The target was a DUF2564 domain-containing protein from Paenibacillus.

Target sequence: MKHDHSSLQSFTTVAQASNSVKKLHHAVSQAMSHPTPDMLDQANKRLLRAENAVAVARQQLNYSGTEFAEEILSEEKERLTSLHASLASKKPEDN

Starting minibinder sequence: MTLEEFEKIVDEAIEEAKGKTEEEQEEIRLKLGKIIEEEAKKDPKGRKKKINFFIIQIIAIPFDILEKHKKRLLKLYRKYVLGID

Here is the predicted structure of the unmutated complex.
Amino acid sequence: MKHDHSSLQSFTTVAQASNSVKKLHHAVSQAMSHPTPDMLDQANKRLLRAENAVAVARQQLNYSGTEFAEEILSEEKERLTSLHASLASKKPEDN
Amino acid sequence: MTLEEFEKIVDEAIEEAKGKTEEEQEEIRLKLGKIIEEEAKKDPKGRKKKINFFIIQIIAIPFDILEKHKKRLLKLYRKYVLGID
Repeated sequence: MKHDHSSLQSFTTVAQASNSVKKLHHAVSQAMSHPTPDMLDQANKRLLRAENAVAVARQQLNYSGTEFAEEILSEEKERLTSLHASLASKKPEDN
Repeated sequence: MTLEEFEKIVDEAIEEAKGKTEEEQEEIRLKLGKIIEEEAKKDPKGRKKKINFFIIQIIAIPFDILEKHKKRLLKLYRKYVLGID
């Protein structure tokens, strides 16, 4: 009985990582559609939250079993990084 | 179930999800998770914990993301459910 609580904790942690990546995806998509400072800030905050949740899940699962969430996190981080670079380049040109 | 049969089931779930609310789409993802769980019962090799991690990710992740990452999803089914790297 008590020996199974670590498995339940691992399931909860994987769910939290997956939900965090889902929320990140929505925030990045919103920021790409409407790149306001508030939307960028929200996406940045969601990235930090998702990175932490995925890192915790990876550690608990001994680096196996969260590969789907990890791939999505990597892509969303790349999408957000590209958005920041695009806006930084556009901003100097608009001047 | 084969990888090709699983892909068909995933494709059918993606089509069923079109035009549905987020709650209805979650119900479709739960059905997909149940199908994978039933396949896991057919294999007594003790991969249930890893398969459950895979199912949790599928249930939590929206269909627009699942469709975009379908190739990875299929590779993970092959790895964890079929036991083939």

All structures and binding changes here were predicted by a model, not measured.

The first design made two swaps in the binder, F53M and Q57L, which per the model probably lowered affinity sharply. In the starting binder's third helix, Phe53 lay against target Ser10, Phe11, Val14, Leu61 and Gly65, while Gln57 hydrogen-bonded to the target backbone at Gly65, Phe68 and Ala69. Leucine's side chain cannot make those bonds, but the variant had no reliable pose, and neither swap could be blamed alone. The starting sequence remained the baseline.

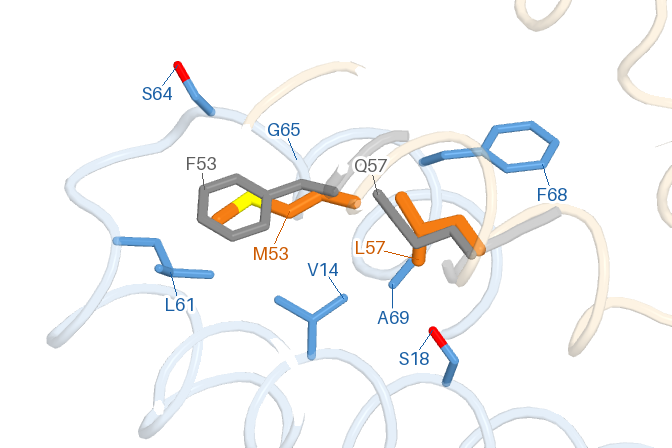
F53M and Q57L near target Val14, Gly65 and Phe68, with old side chains gray, new ones orange and target residues blue. Throughout, dashed lines are the polar contacts of just the one model drawn; the text follows the consensus of the predictions, so the two can differ.

With E22Y on the binder, predicted affinity roughly matched the baseline. Glu22, in the second helix, had no consistent partner on the target. Tyrosine reached target Lys22, but this contact apparently added little, and the swap was dropped.

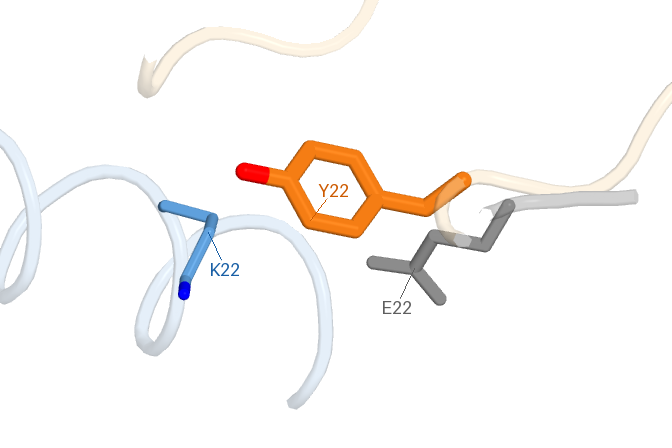
E22Y beside target Lys22, with the old binder laid onto the new pose.

In silico, Q57Y with L73F lowered affinity greatly. Binder Gln57 and Leu73 had both touched target Phe68, and the model could not place the variant with confidence. Two larger rings may have crowded that spot, and the loss of glutamine's backbone bonds may have contributed. Neither swap was kept.

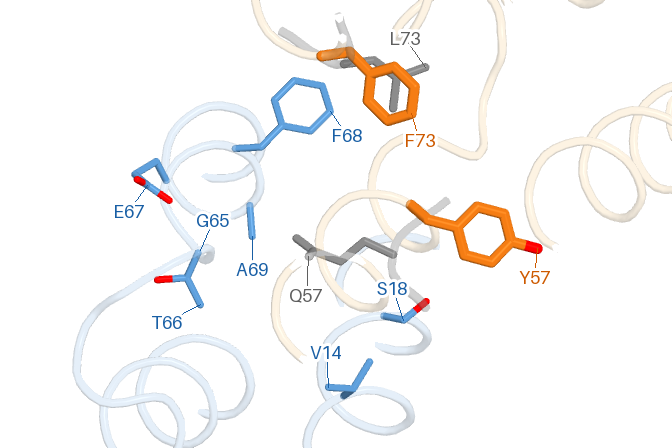
Q57Y and L73F around target Gly65, Phe68 and Ala69.

Per the model, Y80F probably weakened binding, and it was set aside. Tyr80, in the binder's fourth helix, had hydrogen-bonded to target Ser64, Glu67 and the backbone of Gly65. Phenylalanine still rested on Glu67 but made none of these bonds, suggesting that the hydroxyl mattered. Binder Lys79 also lost its salt bridge to target Glu67, and binder His69 its hydrogen bond to target Glu71.

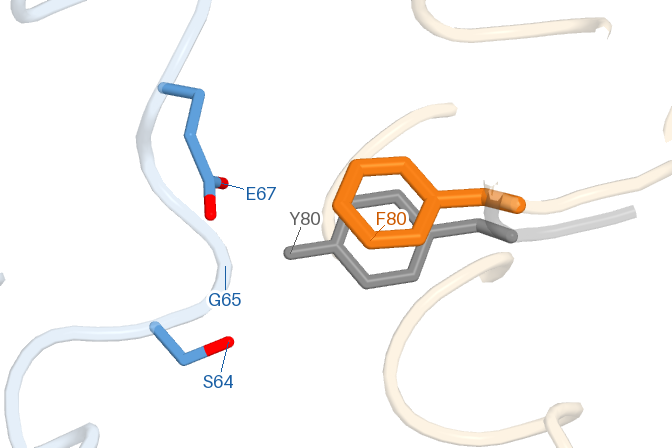
Y80F beside target Ser64, Gly65 and Glu67.

The next design paired F53Q with P62R; computed affinity fell far below the baseline, which stood. No dependable complex emerged. Glutamine put a polar group where binder Phe53 had covered a largely hydrophobic patch, and arginine put a positive charge where binder Pro62 had met target Lys22. Either could have been costly.

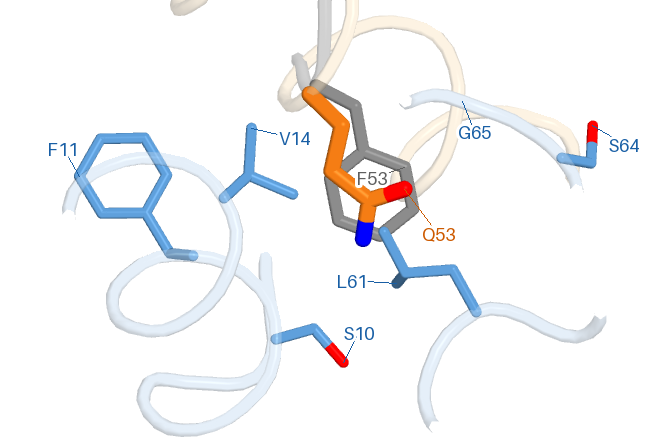
F53Q among target Phe11, Val14 and Leu61.

In silico, E22D together with L76M raised affinity, and this design became the baseline. Binder position 22 made no lasting target contact before or after. Met76 lay against target Glu67 and Phe68 as leucine had, while binder Arg72 gained contact with target Glu67, and binder Tyr80 with target Gly65. Flexible methionine may have let the fourth helix settle closer, though the two swaps were not separated.

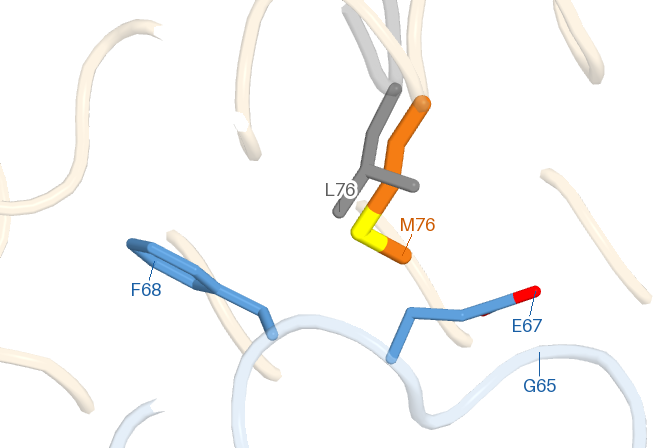
L76M beside target Gly65, Glu67 and Phe68.

According to the model, I61E with I65P probably cut affinity severely. Binder Ile61, in a loop, had touched target Phe68 and Ile72, and binder Ile65 had touched target His25 and Ile72. The variant lacked a trustworthy pose and was discarded. A charge against hydrophobic side chains and a proline in the fourth helix were both plausible causes.

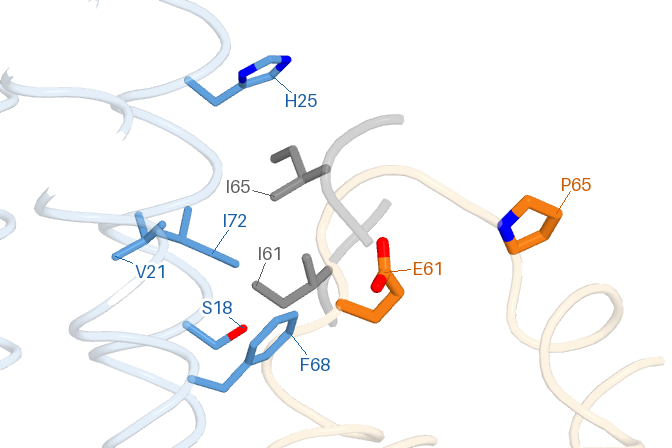
I61E and I65P near target His25, Phe68 and Ile72.

With D64T and H69F on the binder, predicted affinity decreased, so the baseline held. Thr64 gave up aspartate's hydrogen bond to target His25. Phe69 kept histidine's packing against target Phe68, Glu71, Ile72 and Glu75 but could not hydrogen-bond to the glutamates. Lost polar contacts at either position may explain the decline.

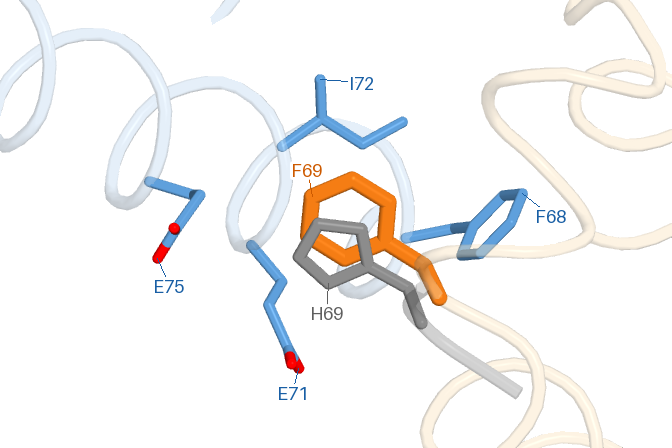
H69F among target Phe68, Glu71, Ile72 and Glu75.

In silico, R72H reduced affinity by a wide margin and was not retained. Binder Arg72 had formed a salt bridge with target Glu71. The shorter, mostly neutral histidine lost that bridge and the contact with target Glu67, and binder His69 lost its bond to Glu71. A new hydrogen bond from binder Lys49 to target Ser7 apparently did not compensate.

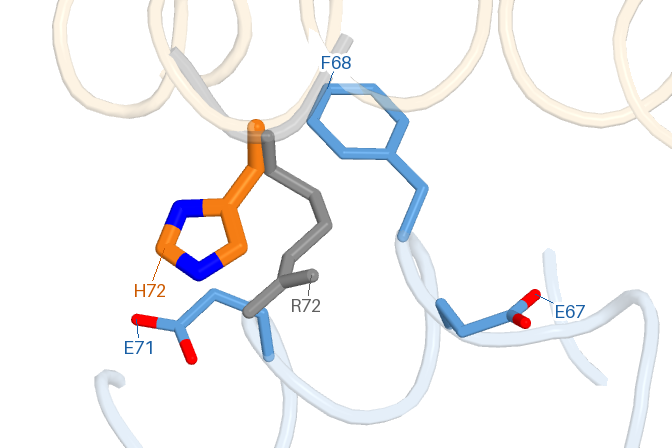
R72H beside target Glu67, Phe68 and Glu71.

Per the model, I65V probably left affinity about where it was. Valine, one carbon smaller, still touched target His25 and Ile72, so this binder position seemed to tolerate a small trim. The baseline kept isoleucine.

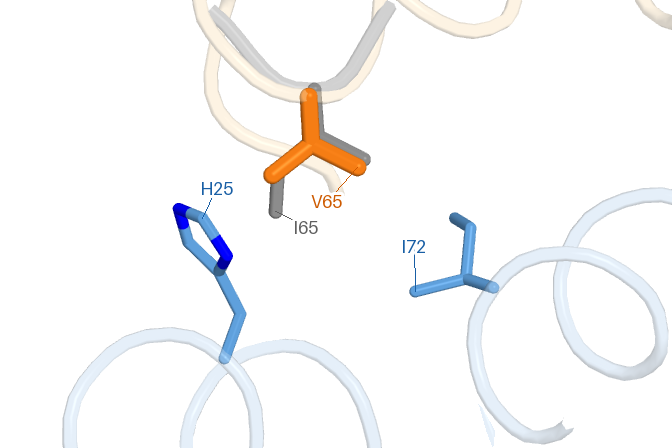
I65V beside target His25 and Ile72.

The following design carried I56A; modelled affinity dropped relative to the baseline. Ile56, in the binder's third helix, had covered target Phe11, Val14 and Ala15. Alanine no longer reached Ala15, and binder Asn52 lost contact with Phe11. This hydrophobic patch appeared to need the larger side chain, and isoleucine stayed.

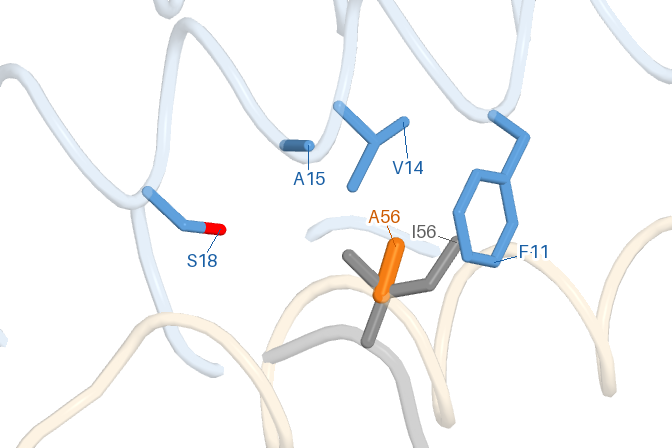
I56A near target Phe11, Val14 and Ala15.

In silico, M76N weakened binding greatly and was rejected. Asparagine stayed on target Phe68 and hydrogen-bonded to Glu71 but lost methionine's contact with Glu67. Binder Lys50 also traded its packing on target Ser64 and its bonds to the Leu61 and Ser64 backbone for a bond to the serine side chain. A polar amide was probably poor cover for the Phe68 ring.

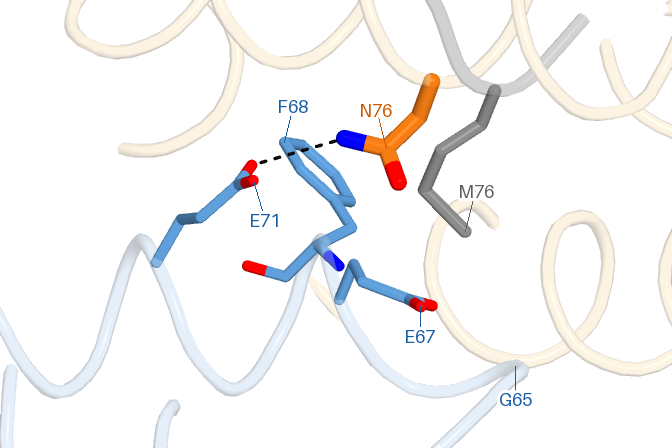
M76N near target Glu67, Phe68 and Glu71.

The model indicated that Y80T probably caused a large loss of affinity, leaving the baseline unchanged. It found no convincing way to dock the variant. Threonine has a hydroxyl but was presumably too short to reach target Ser64, Gly65 and Glu67. Since phenylalanine had been less damaging on the earlier baseline, both the ring and the hydroxyl of binder Tyr80 seemed useful.

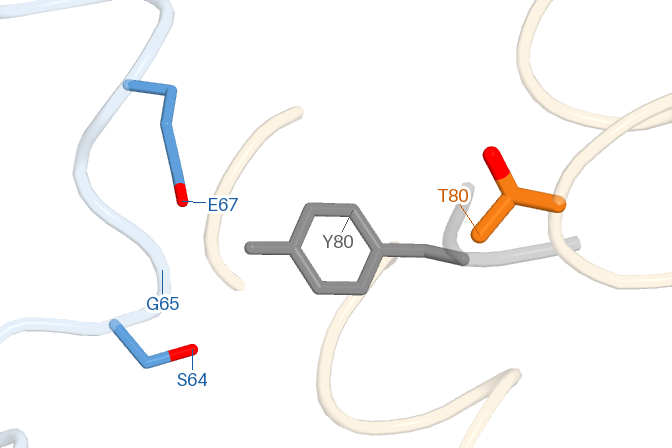
Y80T beside target Ser64, Gly65 and Glu67.

With R72V on the binder, computed affinity fell, and arginine was retained. Valine preserved contact with target Glu67, Phe68 and Glu71 but not the salt bridge. Both replacements here therefore pointed to a role for the positive charge. Valine's smaller penalty may reflect its keeping the Glu67 contact that histidine lost.

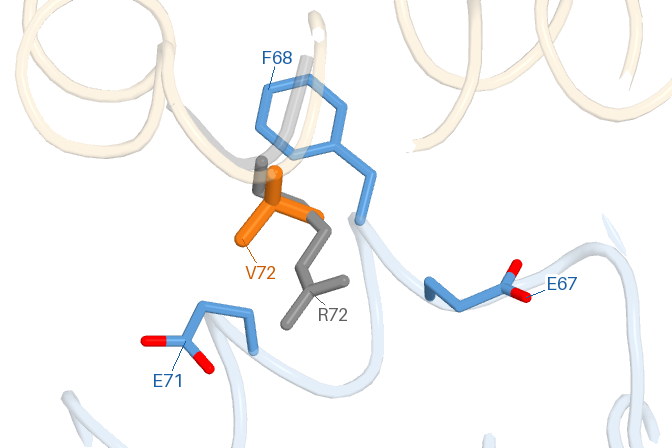
R72V beside target Glu67, Phe68 and Glu71.

In silico, H69F with M76L lowered affinity steeply, and neither was carried forward. The pose was too uncertain to read contacts from. The design removed binder His69's capacity to bond with target Glu71 and Glu75 while undoing half of the earlier favorable pair. Both designs containing Phe69 fared worse, but neither tested it alone.

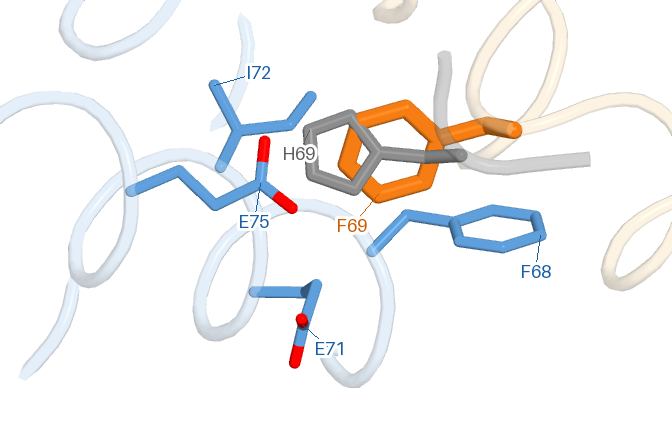
H69F near target Phe68, Glu71, Ile72 and Glu75.

Per the model, I61F probably boosted affinity substantially, and it joined the baseline. Isoleucine had reached only target Phe68 and Ile72 from the binder's loop. Phenylalanine kept those and added Ser18, Val21, Lys22 and Ala69, apparently filling a groove between target helices. The backbone of binder Ala60 gained a hydrogen bond to target Lys22, and binder Ile65 reached target Phe68. Binder Lys68 no longer sat near the like-charged target Arg79, while binder Asp64 lost its bond to target His25.

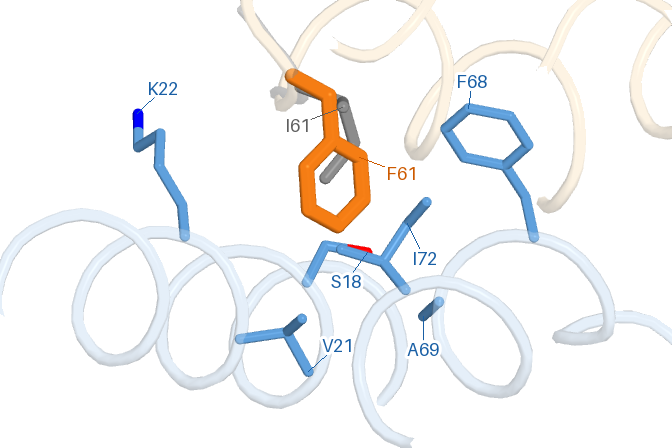
I61F among target Ser18, Val21, Lys22, Phe68, Ala69 and Ile72.

Another design combined N52D and K68S; predicted affinity fell far below the new baseline, and both were dropped. Binder Lys68 had by now formed a salt bridge with target Glu75, whereas serine made no stable contact. Binder Asp52 still touched target Phe11, placing a charge against a hydrophobic ring. Binder Lys50 and Ala60 also lost hydrogen bonds to the target, although Asp64 regained its own. Either swap could have driven the loss.

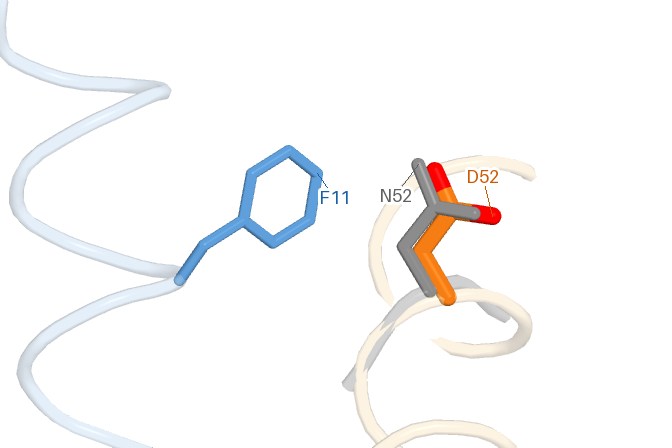
N52D beside target Phe11.

In silico, I65Y lowered affinity sharply and was not adopted. Tyrosine hydrogen-bonded to target His25 and Glu76 but lost isoleucine's contact with Phe68. It also pressed against target Glu75, where binder His69 lost its packing. Given that valine was tolerated, the ring was probably too bulky for this position despite its new bonds.

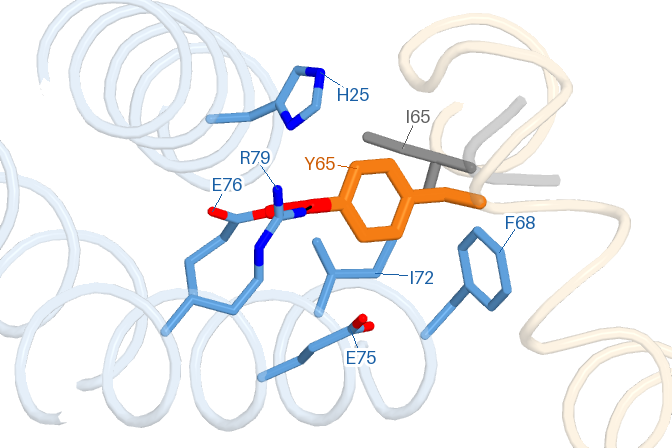
I65Y near target His25, Phe68, Glu75 and Glu76.

The best design overall carried E22D, I61F and L76M. Its interface was modelled with confidence, and it was predicted to bind far better than the starting binder.

Final sequence: MTLEEFEKIVDEAIEEAKGKTDEEQEEIRLKLGKIIEEEAKKDPKGRKKKINFFIIQIIAFPFDILEKHKKRLLKMYRKYVLGID

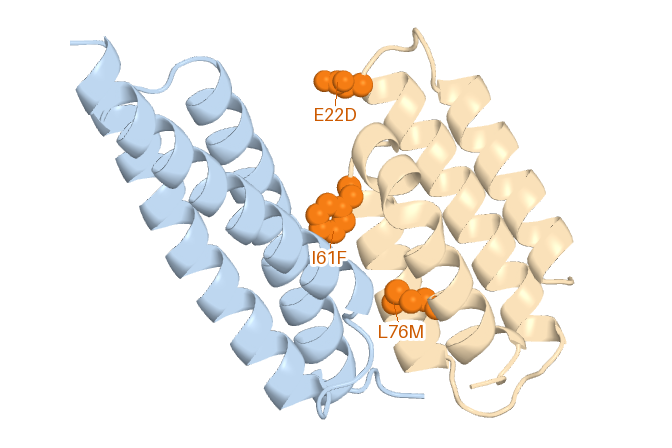
The whole final complex, with the target pale blue, the binder pale orange and the side chains changed by E22D, I61F and L76M as orange spheres.

Taken together, the predictions favored a binder that covered two hydrophobic areas of the target. Binder Phe53 and Ile56 supplied bulky nonpolar cover for target Phe11 and Val14. Binder Phe61, Ile65, Leu66, Leu73 and Met76 surrounded target Phe68. The clearest gain came from an aromatic ring at binder position 61, whereas position 65 suited a modest aliphatic side chain and position 76 a nonpolar one.

Around that core, the model preferred polar groups with the right reach: binder Tyr80 bonding to target Ser64, Gly65 and Glu67, and binder Arg72 pairing with target Glu71. Binder Gln57 on the target backbone, and binder Lys68 and His69 facing the target's glutamates, also looked worth keeping, although they were changed only in pairs. The predictions argued against shrinking binder position 56, putting a large ring at 65, making 76 polar, or removing the charge at 72 or the tyrosine at 80. New hydrogen bonds were no predicted bargain when they came at the cost of existing packing.